# Side-chain replacements in a minibinder against a DUF1993 protein

The starting design is a 73-residue minibinder that rests a loop and two helices against its target, a DUF1993 domain-containing protein. Nothing here has been made or assayed; structures and outcomes alike are computed.

Target sequence: MTPTLYTHSVPVLKQMLTALKAILAQAADHAAAKSIEPDAFLQARLAPDMFPLLKQVQIAADFARGIAARLAGVEVPKFEGHEKSFADLDTLLAQTLAFLDSVDAARFAGKETAEIVLRPGTPKEKKLSGQAYLAHYGLPQFFFHVTTAYALLRHNGLPIGKRDFMGAY

Starting binder: MKIPFEGYDGGYLEGEAEFKRYLNLLVKLILHYAKDGSKKDRKKARKKAKRMYKRELKLYRKILKEYKRRARQ

The two are predicted to dock like this:
């Protein structure tokens, strides 16, 4: 029997990242077909002090890997953050999806009450149960960034809609 | 230059030169979407791009000024 903590986390992350990967592929094709500088999209931001699209995608992927790793009780994988192109982001999302596929669902059993410590040893340290971490921190943070990435592309002319954002489920 | 900032997605301000480079890319994008349009459409796009550039740079400078004021308190 697959743990509920797993079925409410990893499949959701995979759905949204798969959809985002398809949207980014559409953005790359759109830019190439129309001879648009890719940085017109990759460096787009909703306000001067918000992260650009490139970072929004990197951060979304970081949260996805972090959620799966922490709930499974495995080491959070470290990514260098050197992406500069749509192709780099496509590789990043493929690698993130592969990591999510590698995490054993059985490891999530009983983790609803396990303690997750965020930013340990700092003034912003926070301790949450596995269930609270997923529901109140991990997924909200993840969705913030995937939604912002979607909005940046739509705002700047990519012909995508909510169906593209939702993907397949 | 990256100026730490609270309250907005954990982001930061780029230096003004870096921000202007982005604004120039956005100007090019606005003009690109109109390049195959009528003479009227292209003129409209140039006006839109100029308004956008001025508005965004003004907003950038306002945010930077406010952040600098806070940092000196």
């Amino acid at each position: 029997m697959t743990p509920t903590l797993y079925t409410h986390s990893v499949p959701v992350l995979k759905q949204m990242l798969t959809a985002l990967k398809a949207i980014l592929a559409q953005a790359a094709d759109h830019a190439a077909a129309k001879s648009i500088e890719p940085d017109a999209f990759l460096q787009a931001r909703l306000a001067p002090d918000m992260f650009p699209l490139l970072k929004q995608v990197q951060i979304a992927a970081d949260f996805a890997r972090g959620i799966a790793a922490r709930l499974a009780g495995v080491e959070v994988p470290k990514f260098e953050g050197h992406e500069k192109s749509f192709a780099d982001l496509d590789t990043l999302l493929a690698q993130t999806l592969a990591f999510l596929d590698s995490v054993d669902a059985a490891r999530f059993a009983g983790k609803e009450t396990a303690e997750i410590v965020l930013r340990p040893g700092t003034p912003k340290e926070k301790k949450l149960s596995g269930q609270a971490y997923l529901a109140h921190y991990g997924l909200p943070q993840f969705f913030f960034h995937v939604t912002t990435a979607y909005a940046l592309l739509r705002h700047n002319g990519l012909p995508i809609g909510k169906r593209d954002f939702m993907g397949a489920y | 230059m990256k100026i730490p900032f609270e309250g907005y997605d954990g982001g930061y301000l780029e230096g003004e030169a870096e921000f202007k480079r982005y604004l120039n890319l956005l100007v090019k994008l606005i003009l690109h979407y109109a390049k195959d349009g009528s003479k009227k459409d292209r003129k409209k796009a140039r006006k839109k791009a100029k308004r956008m550039y001025k508005r965004e740079l003004k907003l950038y400078r306002k945010i930077l000024k406010e952040y600098k004021r806070r940092a000196r308190q």

The binder's loop lies along target residues Pro48 to Phe51. Its first helix sets Tyr22, Leu25, Leu29, His32 and Tyr33 against a surface that includes target Ile36, Ala40, Gln43 and Asn156. Binder Phe19 joins Leu59, Tyr60 and Ile63 of the second helix around target Pro48. Each trial modifies the incumbent, the best design so far.

## Trial 1: Tyr22Phe/Leu29Tyr

In the first helix, Tyr22 rests on target Gln43 and Ala44, and Leu29 on target Ile36, Ala40, Phe41 and Asn156. With Tyr22Phe/Leu29Tyr built in, the target is predicted to find the binder a far looser partner. No reliable pose emerges. Tyrosine may crowd the leucine's site, though either replacement could be responsible.

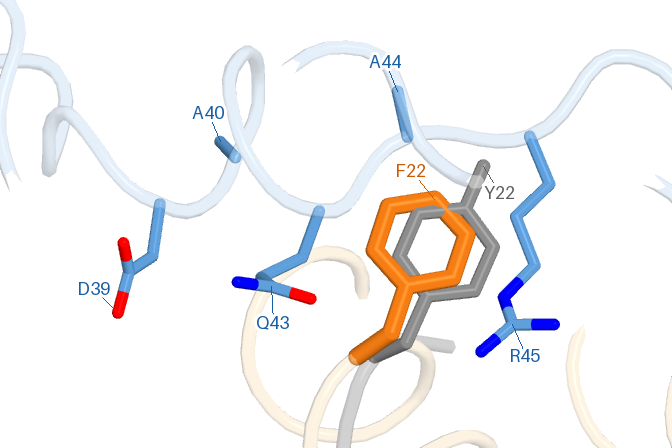
Tyr22Phe near target Gln43 and Ala44, with the old side chain gray, the new one orange and target residues blue. These views use one predicted model apiece and draw its polar contacts as dashes; a bond that most other predictions lack is treated as absent in the text.

## Trial 2: Glu14Lys/Leu25Lys/Tyr60Ile

Loop residue Glu14 grazes target Arg45, Leu25 lies on target Asp39 and Ala40, and Tyr60 meets target Pro48. The prediction places this variant far below the incumbent. Its placement is uncertain, but charge repulsion at target Arg45 and lost nonpolar packing are plausible costs.

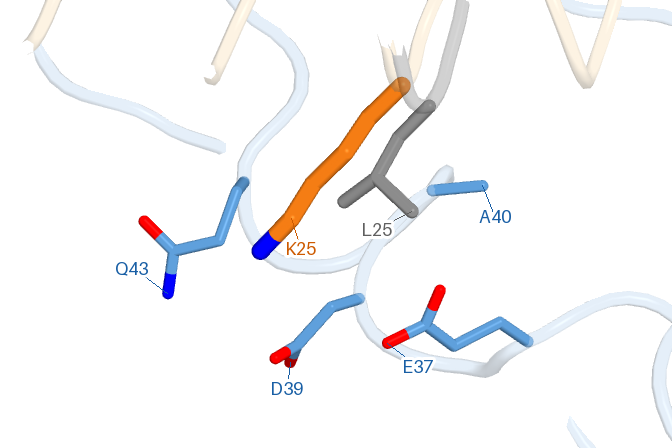
Leu25Lys beside target Glu37, Asp39 and Ala40.

## Trial 3: Tyr8His/Leu29Trp/His32Leu

Loop residue Tyr8 touches target Asp49. Leu29 and His32 both meet target Ile36, and His32 hydrogen-bonds to the target's Lys34 backbone. We'd expect this variant to bind more weakly than the incumbent. It has no dependable pose. Tryptophan may be too bulky, and a leucine side chain cannot hydrogen-bond.

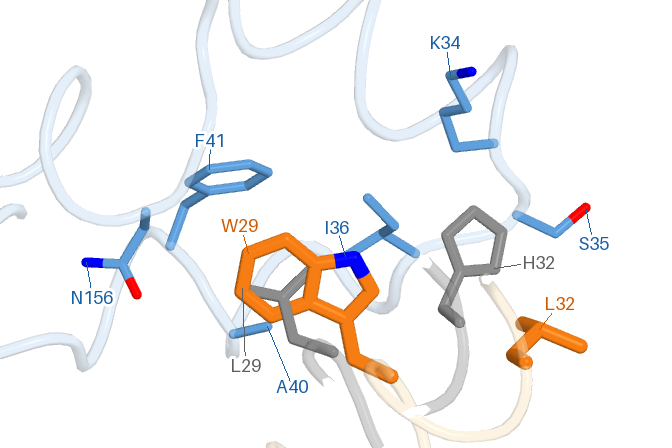
Leu29Trp/His32Leu near target Lys34, Ile36 and Phe41.

## Trial 4: Leu13Val/Glu56Val

Loop residue Leu13 sits against target Pro48 and Asp49, while second-helix Glu56 only brushes that proline. The predicted effect of the two valines is to weaken binding. The model cannot place this variant securely; the shorter side chain at 13 may fail to reach the target.

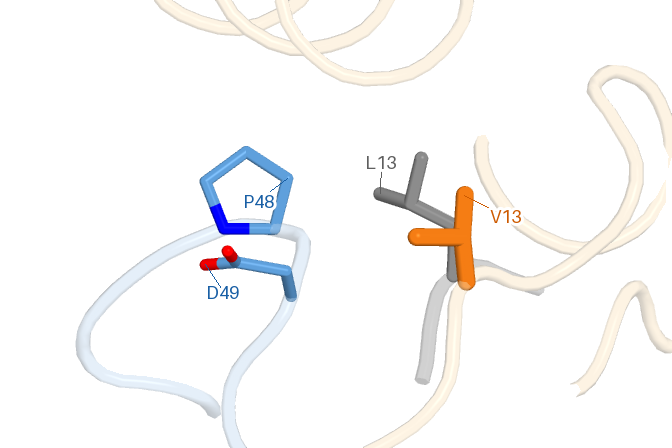
Leu13Val beside target Pro48 and Asp49.

## Trial 5: Gly11Asp/Leu26Lys

Loop residue Gly11 skims target Asp49 and Phe51, and first-helix Leu26 skims target Asn156. Given these replacements, the target is expected to find the binder a tighter partner, and both carry forward.

Asp11 now lies against target Asp49, and Lys26 grazes target His155 and Asn156. Binder Phe19 gains contact with target Arg45, while binder Phe5 leaves target Asp49. With two acids brought together, the contacts do not readily explain the gain.

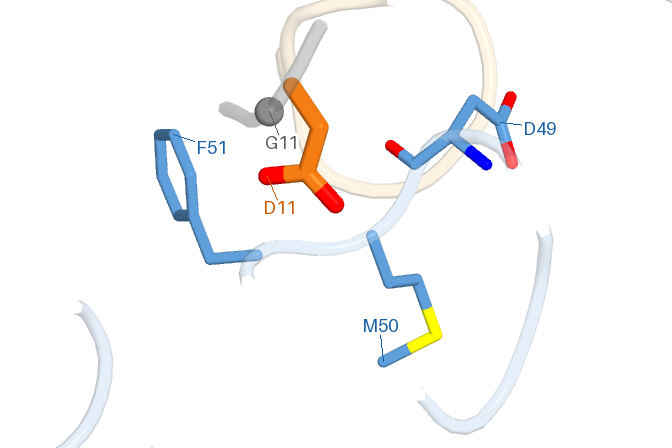
Gly11Asp near target Asp49, Met50 and Phe51.

## Trial 6: Glu56Met/Tyr67Asn

In the second helix, Glu56 brushes target Pro48 and Tyr67 hydrogen-bonds to target Asp49. The prediction puts this pair about level with the incumbent, which stays. Met56 settles on target Pro48 and binder Lys26 bonds to target Asn156, but Asn67 has no lasting contact. Gains and losses may cancel.

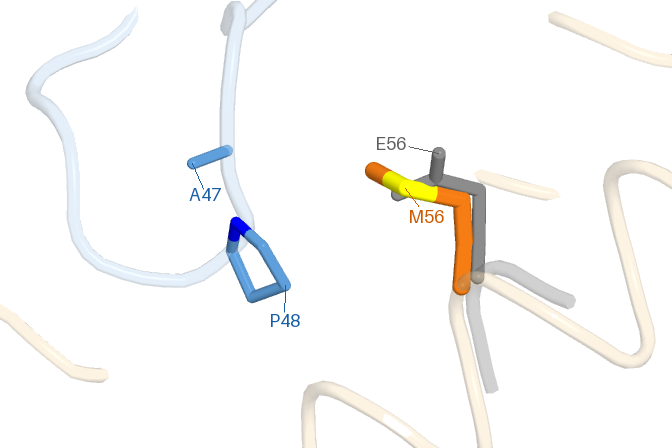
Glu56Met beside target Ala47 and Pro48.

## Trial 7: Tyr12Met/Leu29Ile

Loop residue Tyr12 lies on target Phe51 and Pro52, and Leu29 on target Ile36, Phe41 and Asn156. We'd expect far weaker binding than the incumbent's. No convincing pose results. Methionine lacks the flat ring and isoleucine branches closer to the backbone, so either could spoil the fit.

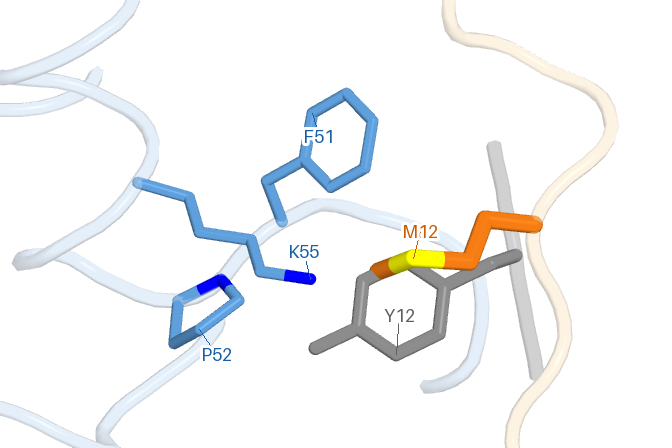
Tyr12Met near target Phe51 and Pro52.

## Trial 8: Glu6Tyr/Tyr67Val

Loop residue Glu6 forms a salt bridge with target Lys124, and Tyr67 hydrogen-bonds to target Asp49. In the model, replacing both weakens binding. Tyr6 only grazes target Asp49 and Val67 holds no steady contact, so the lost polar links are the likely cost.

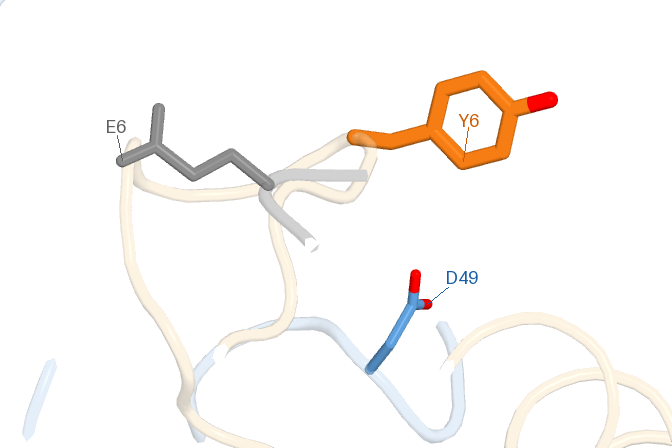
Glu6Tyr near target Asp49, with the old binder laid onto the new pose.

## Trial 9: Tyr22Phe/Leu25Gly

Tyr22 covers target Gln43, Ala44 and Arg45, while Leu25 covers target Glu37, Asp39 and Ala40. The target is predicted to find this variant a far looser partner. Its pose is unresolved. Glycine removes a packing side chain and may destabilize the helix, though Tyr22Phe could also contribute.

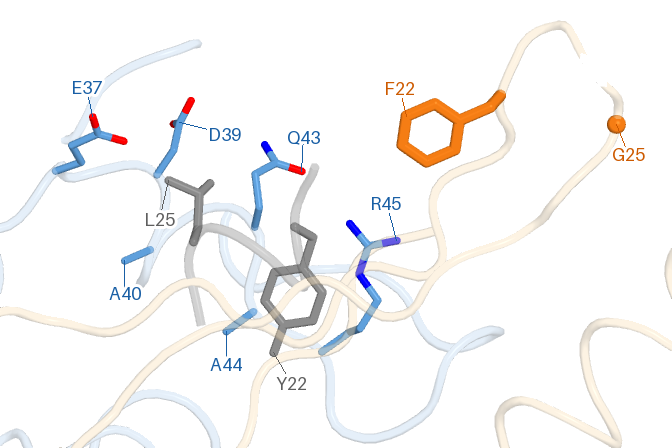
Tyr22Phe/Leu25Gly laid onto the earlier design's pose, near target Asp39, Ala40 and Gln43.

## Trial 10: Tyr8His/Leu13Tyr/Tyr22Asp

Tyr8 has no lasting contact in the incumbent, Leu13 meets target Pro48 and Asp49, and Tyr22 spans target Gln43 to Arg45. The prediction ranks this variant below the incumbent.

The pose shifts. Tyr13 hydrogen-bonds to target Arg45, while His8 and Asp22 make only glancing contacts. Binder Glu14 and Phe19 lose their hold on that arginine, suggesting that the new arrangement costs more than it supplies.

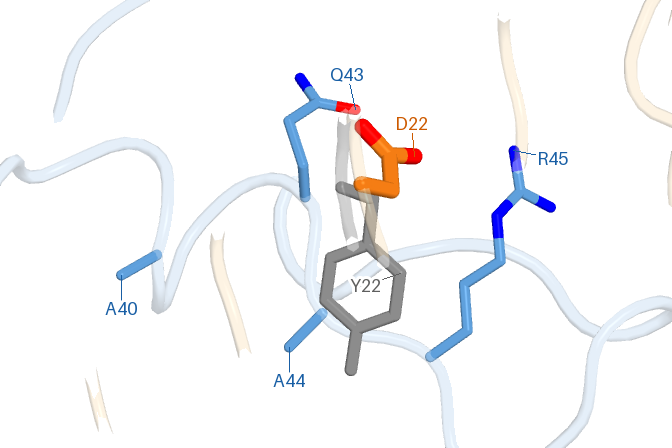
Tyr22Asp near target Gln43, Ala44 and Arg45.

## Trial 11: Asp11Gly/His32Asn

Asp11 lies against target Asp49, while His32 touches target Ile36 and bonds to the target's Lys34 backbone. We'd expect this variant to bind more strongly, and it becomes the incumbent.

Asn32 keeps the hydrogen bond, and Gly11 makes only light contact. Binder Tyr12 gains a backbone hydrogen bond to target Arg45, and binder Asp9 and Tyr33 gain packing on target Met50 and Lys34, respectively. Glycine may let the loop settle, but the two effects cannot be separated.

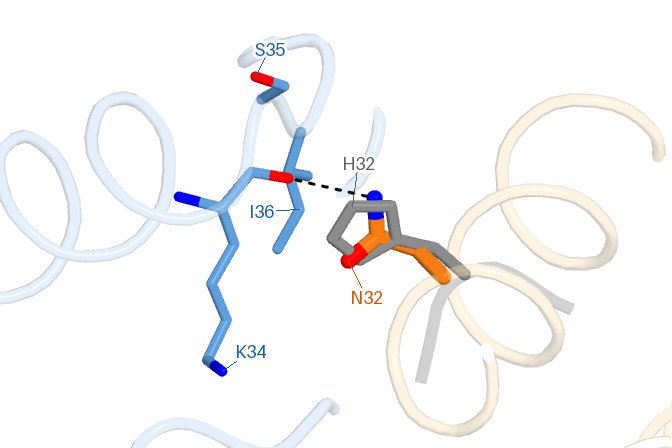
His32Asn beside target Lys34, Ser35 and Ile36.

## Trial 12: Lys2Arg/Tyr22His/Lys26Leu

Loop residue Lys2 has no steady contact, Tyr22 rests on target Gln43 and Ala44, and Lys26 grazes target His155 and Asn156. The computed effect is to strengthen binding, so all three replacements carry forward.

Arg2 remains unengaged, His22 keeps target Gln43, and Leu26 skims target Ala40, Ala44 and Asn156. Binder Tyr12 adds packing and a side-chain hydrogen bond to target Arg45, so the benefit may be indirect.

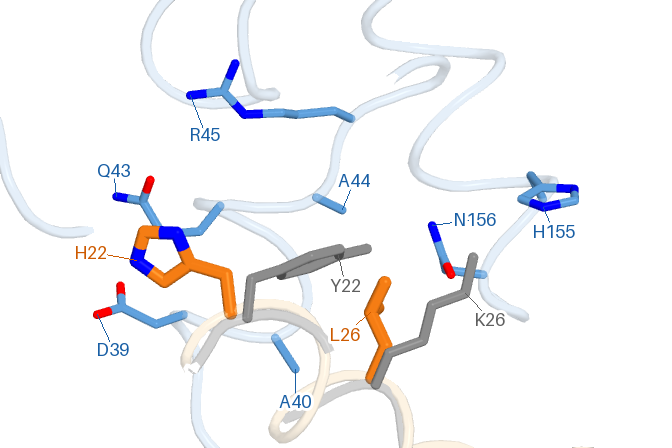
Tyr22His/Lys26Leu near target Gln43, Ala44 and Asn156.

## Trial 13: Leu13Arg/Leu26Met

Leu13 sits on target Pro48 and Asp49, and Leu26 lightly touches target Ala40, Ala44 and Asn156. With both replaced, the target is expected to find the binder a looser partner. Met26 and His22 gain packing on target Ala44, but Arg13 disengages and binder Tyr12 loses target Arg45. The loop's losses seem to outweigh the helix's gains.

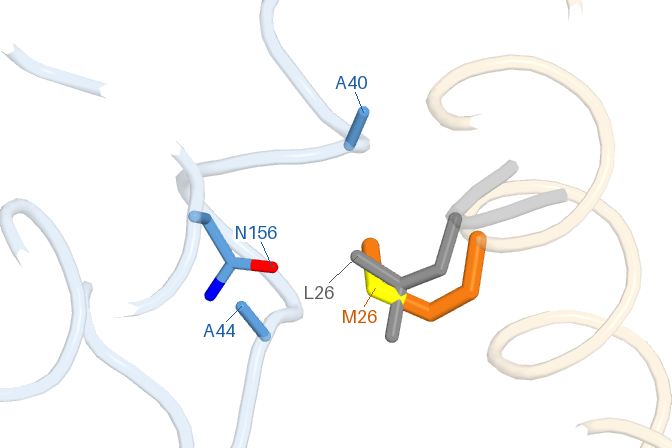
Leu26Met near target Ala40, Ala44 and Asn156.

## Trial 14: Gly11Asn/Leu26Lys

Gly11 brushes target Asp49 to Phe51, and Leu26 brushes target Ala40, Ala44 and Asn156. Modelling places this pair below the incumbent. In a shifted pose, Asn11 hydrogen-bonds to target Asp49, Lys26 stays peripheral, and binder Asp9 pairs with target Arg119. Binder Tyr12 again loses target Arg45, a likely cause of the decline.

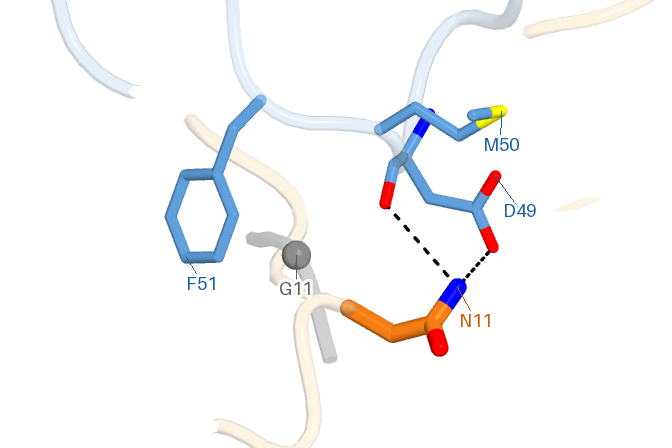
Gly11Asn beside target Asp49, Met50 and Phe51.

## Trial 15: Tyr12Trp/Tyr67Lys

Tyr12 engages target Arg45, Asp49 and Phe51, and Tyr67 hydrogen-bonds to target Asp49. We'd expect weaker binding than the incumbent's. Trp12 keeps only target Phe51 and its backbone bond to target Arg45, while Lys67 scarcely reaches target Asp49. A new salt bridge from binder Lys28 to target Glu37 apparently cannot compensate.

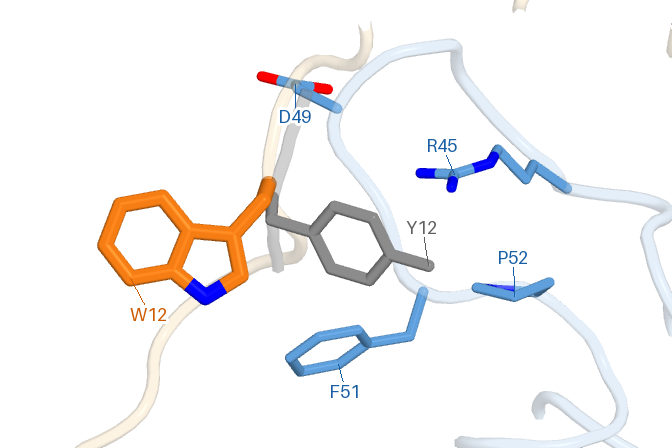
Tyr12Trp near target Arg45, Asp49 and Phe51.

## Trial 16: Tyr12Glu/Tyr33Glu

Tyr12 holds target Arg45, Asp49 and Phe51. Tyr33 hydrogen-bonds to the target's His30 and Asn156 backbone, and lies against target Lys34, Ile36 and Gly157. The predicted effect of the two glutamates is to weaken binding greatly. Both make only faint contact, probably because a small charged group cannot reproduce a ring's reach and packing.

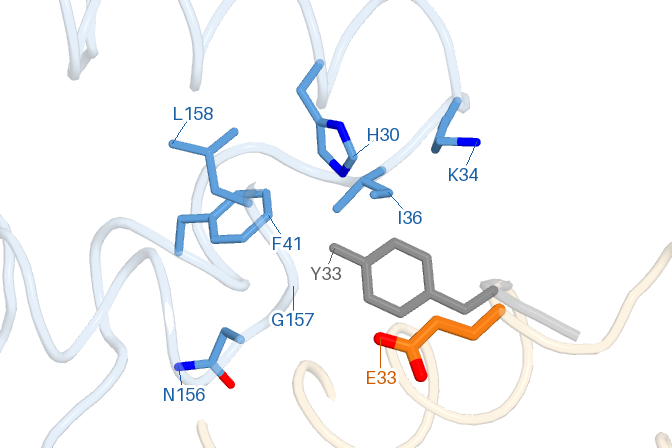
Tyr33Glu near target His30, Ile36 and Asn156.

## The final design: Lys2Arg/Tyr22His/His32Asn

The trial 12 variant is the best overall. It has a confidently modelled interface and is predicted to bind far better than the start. Positions 11 and 26 are back to their starting residues.

Final binder: MRIPFEGYDGGYLEGEAEFKRHLNLLVKLILNYAKDGSKKDRKKARKKAKRMYKRELKLYRKILKEYKRRARQ

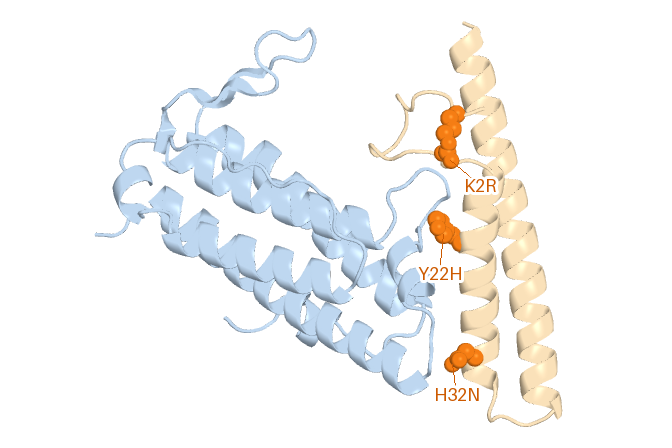
The final complex, with the target pale blue, the binder pale orange and side chains that differ from the start as orange spheres.

## What this target wants from a binder

Every trial combines replacements, so preferences at single positions are inferences. In the binder's loop, the predictions favor Tyr12, whose ring, hydroxyl and backbone engage target Arg45, Asp49 and Phe51. It is accompanied by a flexible Gly11 and by Glu14, which pairs with target Arg45. Around target Pro48, they favor nonpolar or aromatic side chains at binder positions 13, 19, 59, 60 and 63, with Tyr67 bonding to target Asp49.

Along the first helix, the predictions favor leucines at 25 and 29 and tyrosine at 33, with a compact polar ring, histidine, at 22 and a small hydrogen-bond donor, asparagine, at 32. They disfavor variants that enlarge or reshape Leu29, put lysine or glycine at 25, or replace Tyr12 or Leu13. New contacts elsewhere are not predicted to pay off when binder Tyr12 loses its grip on target Arg45.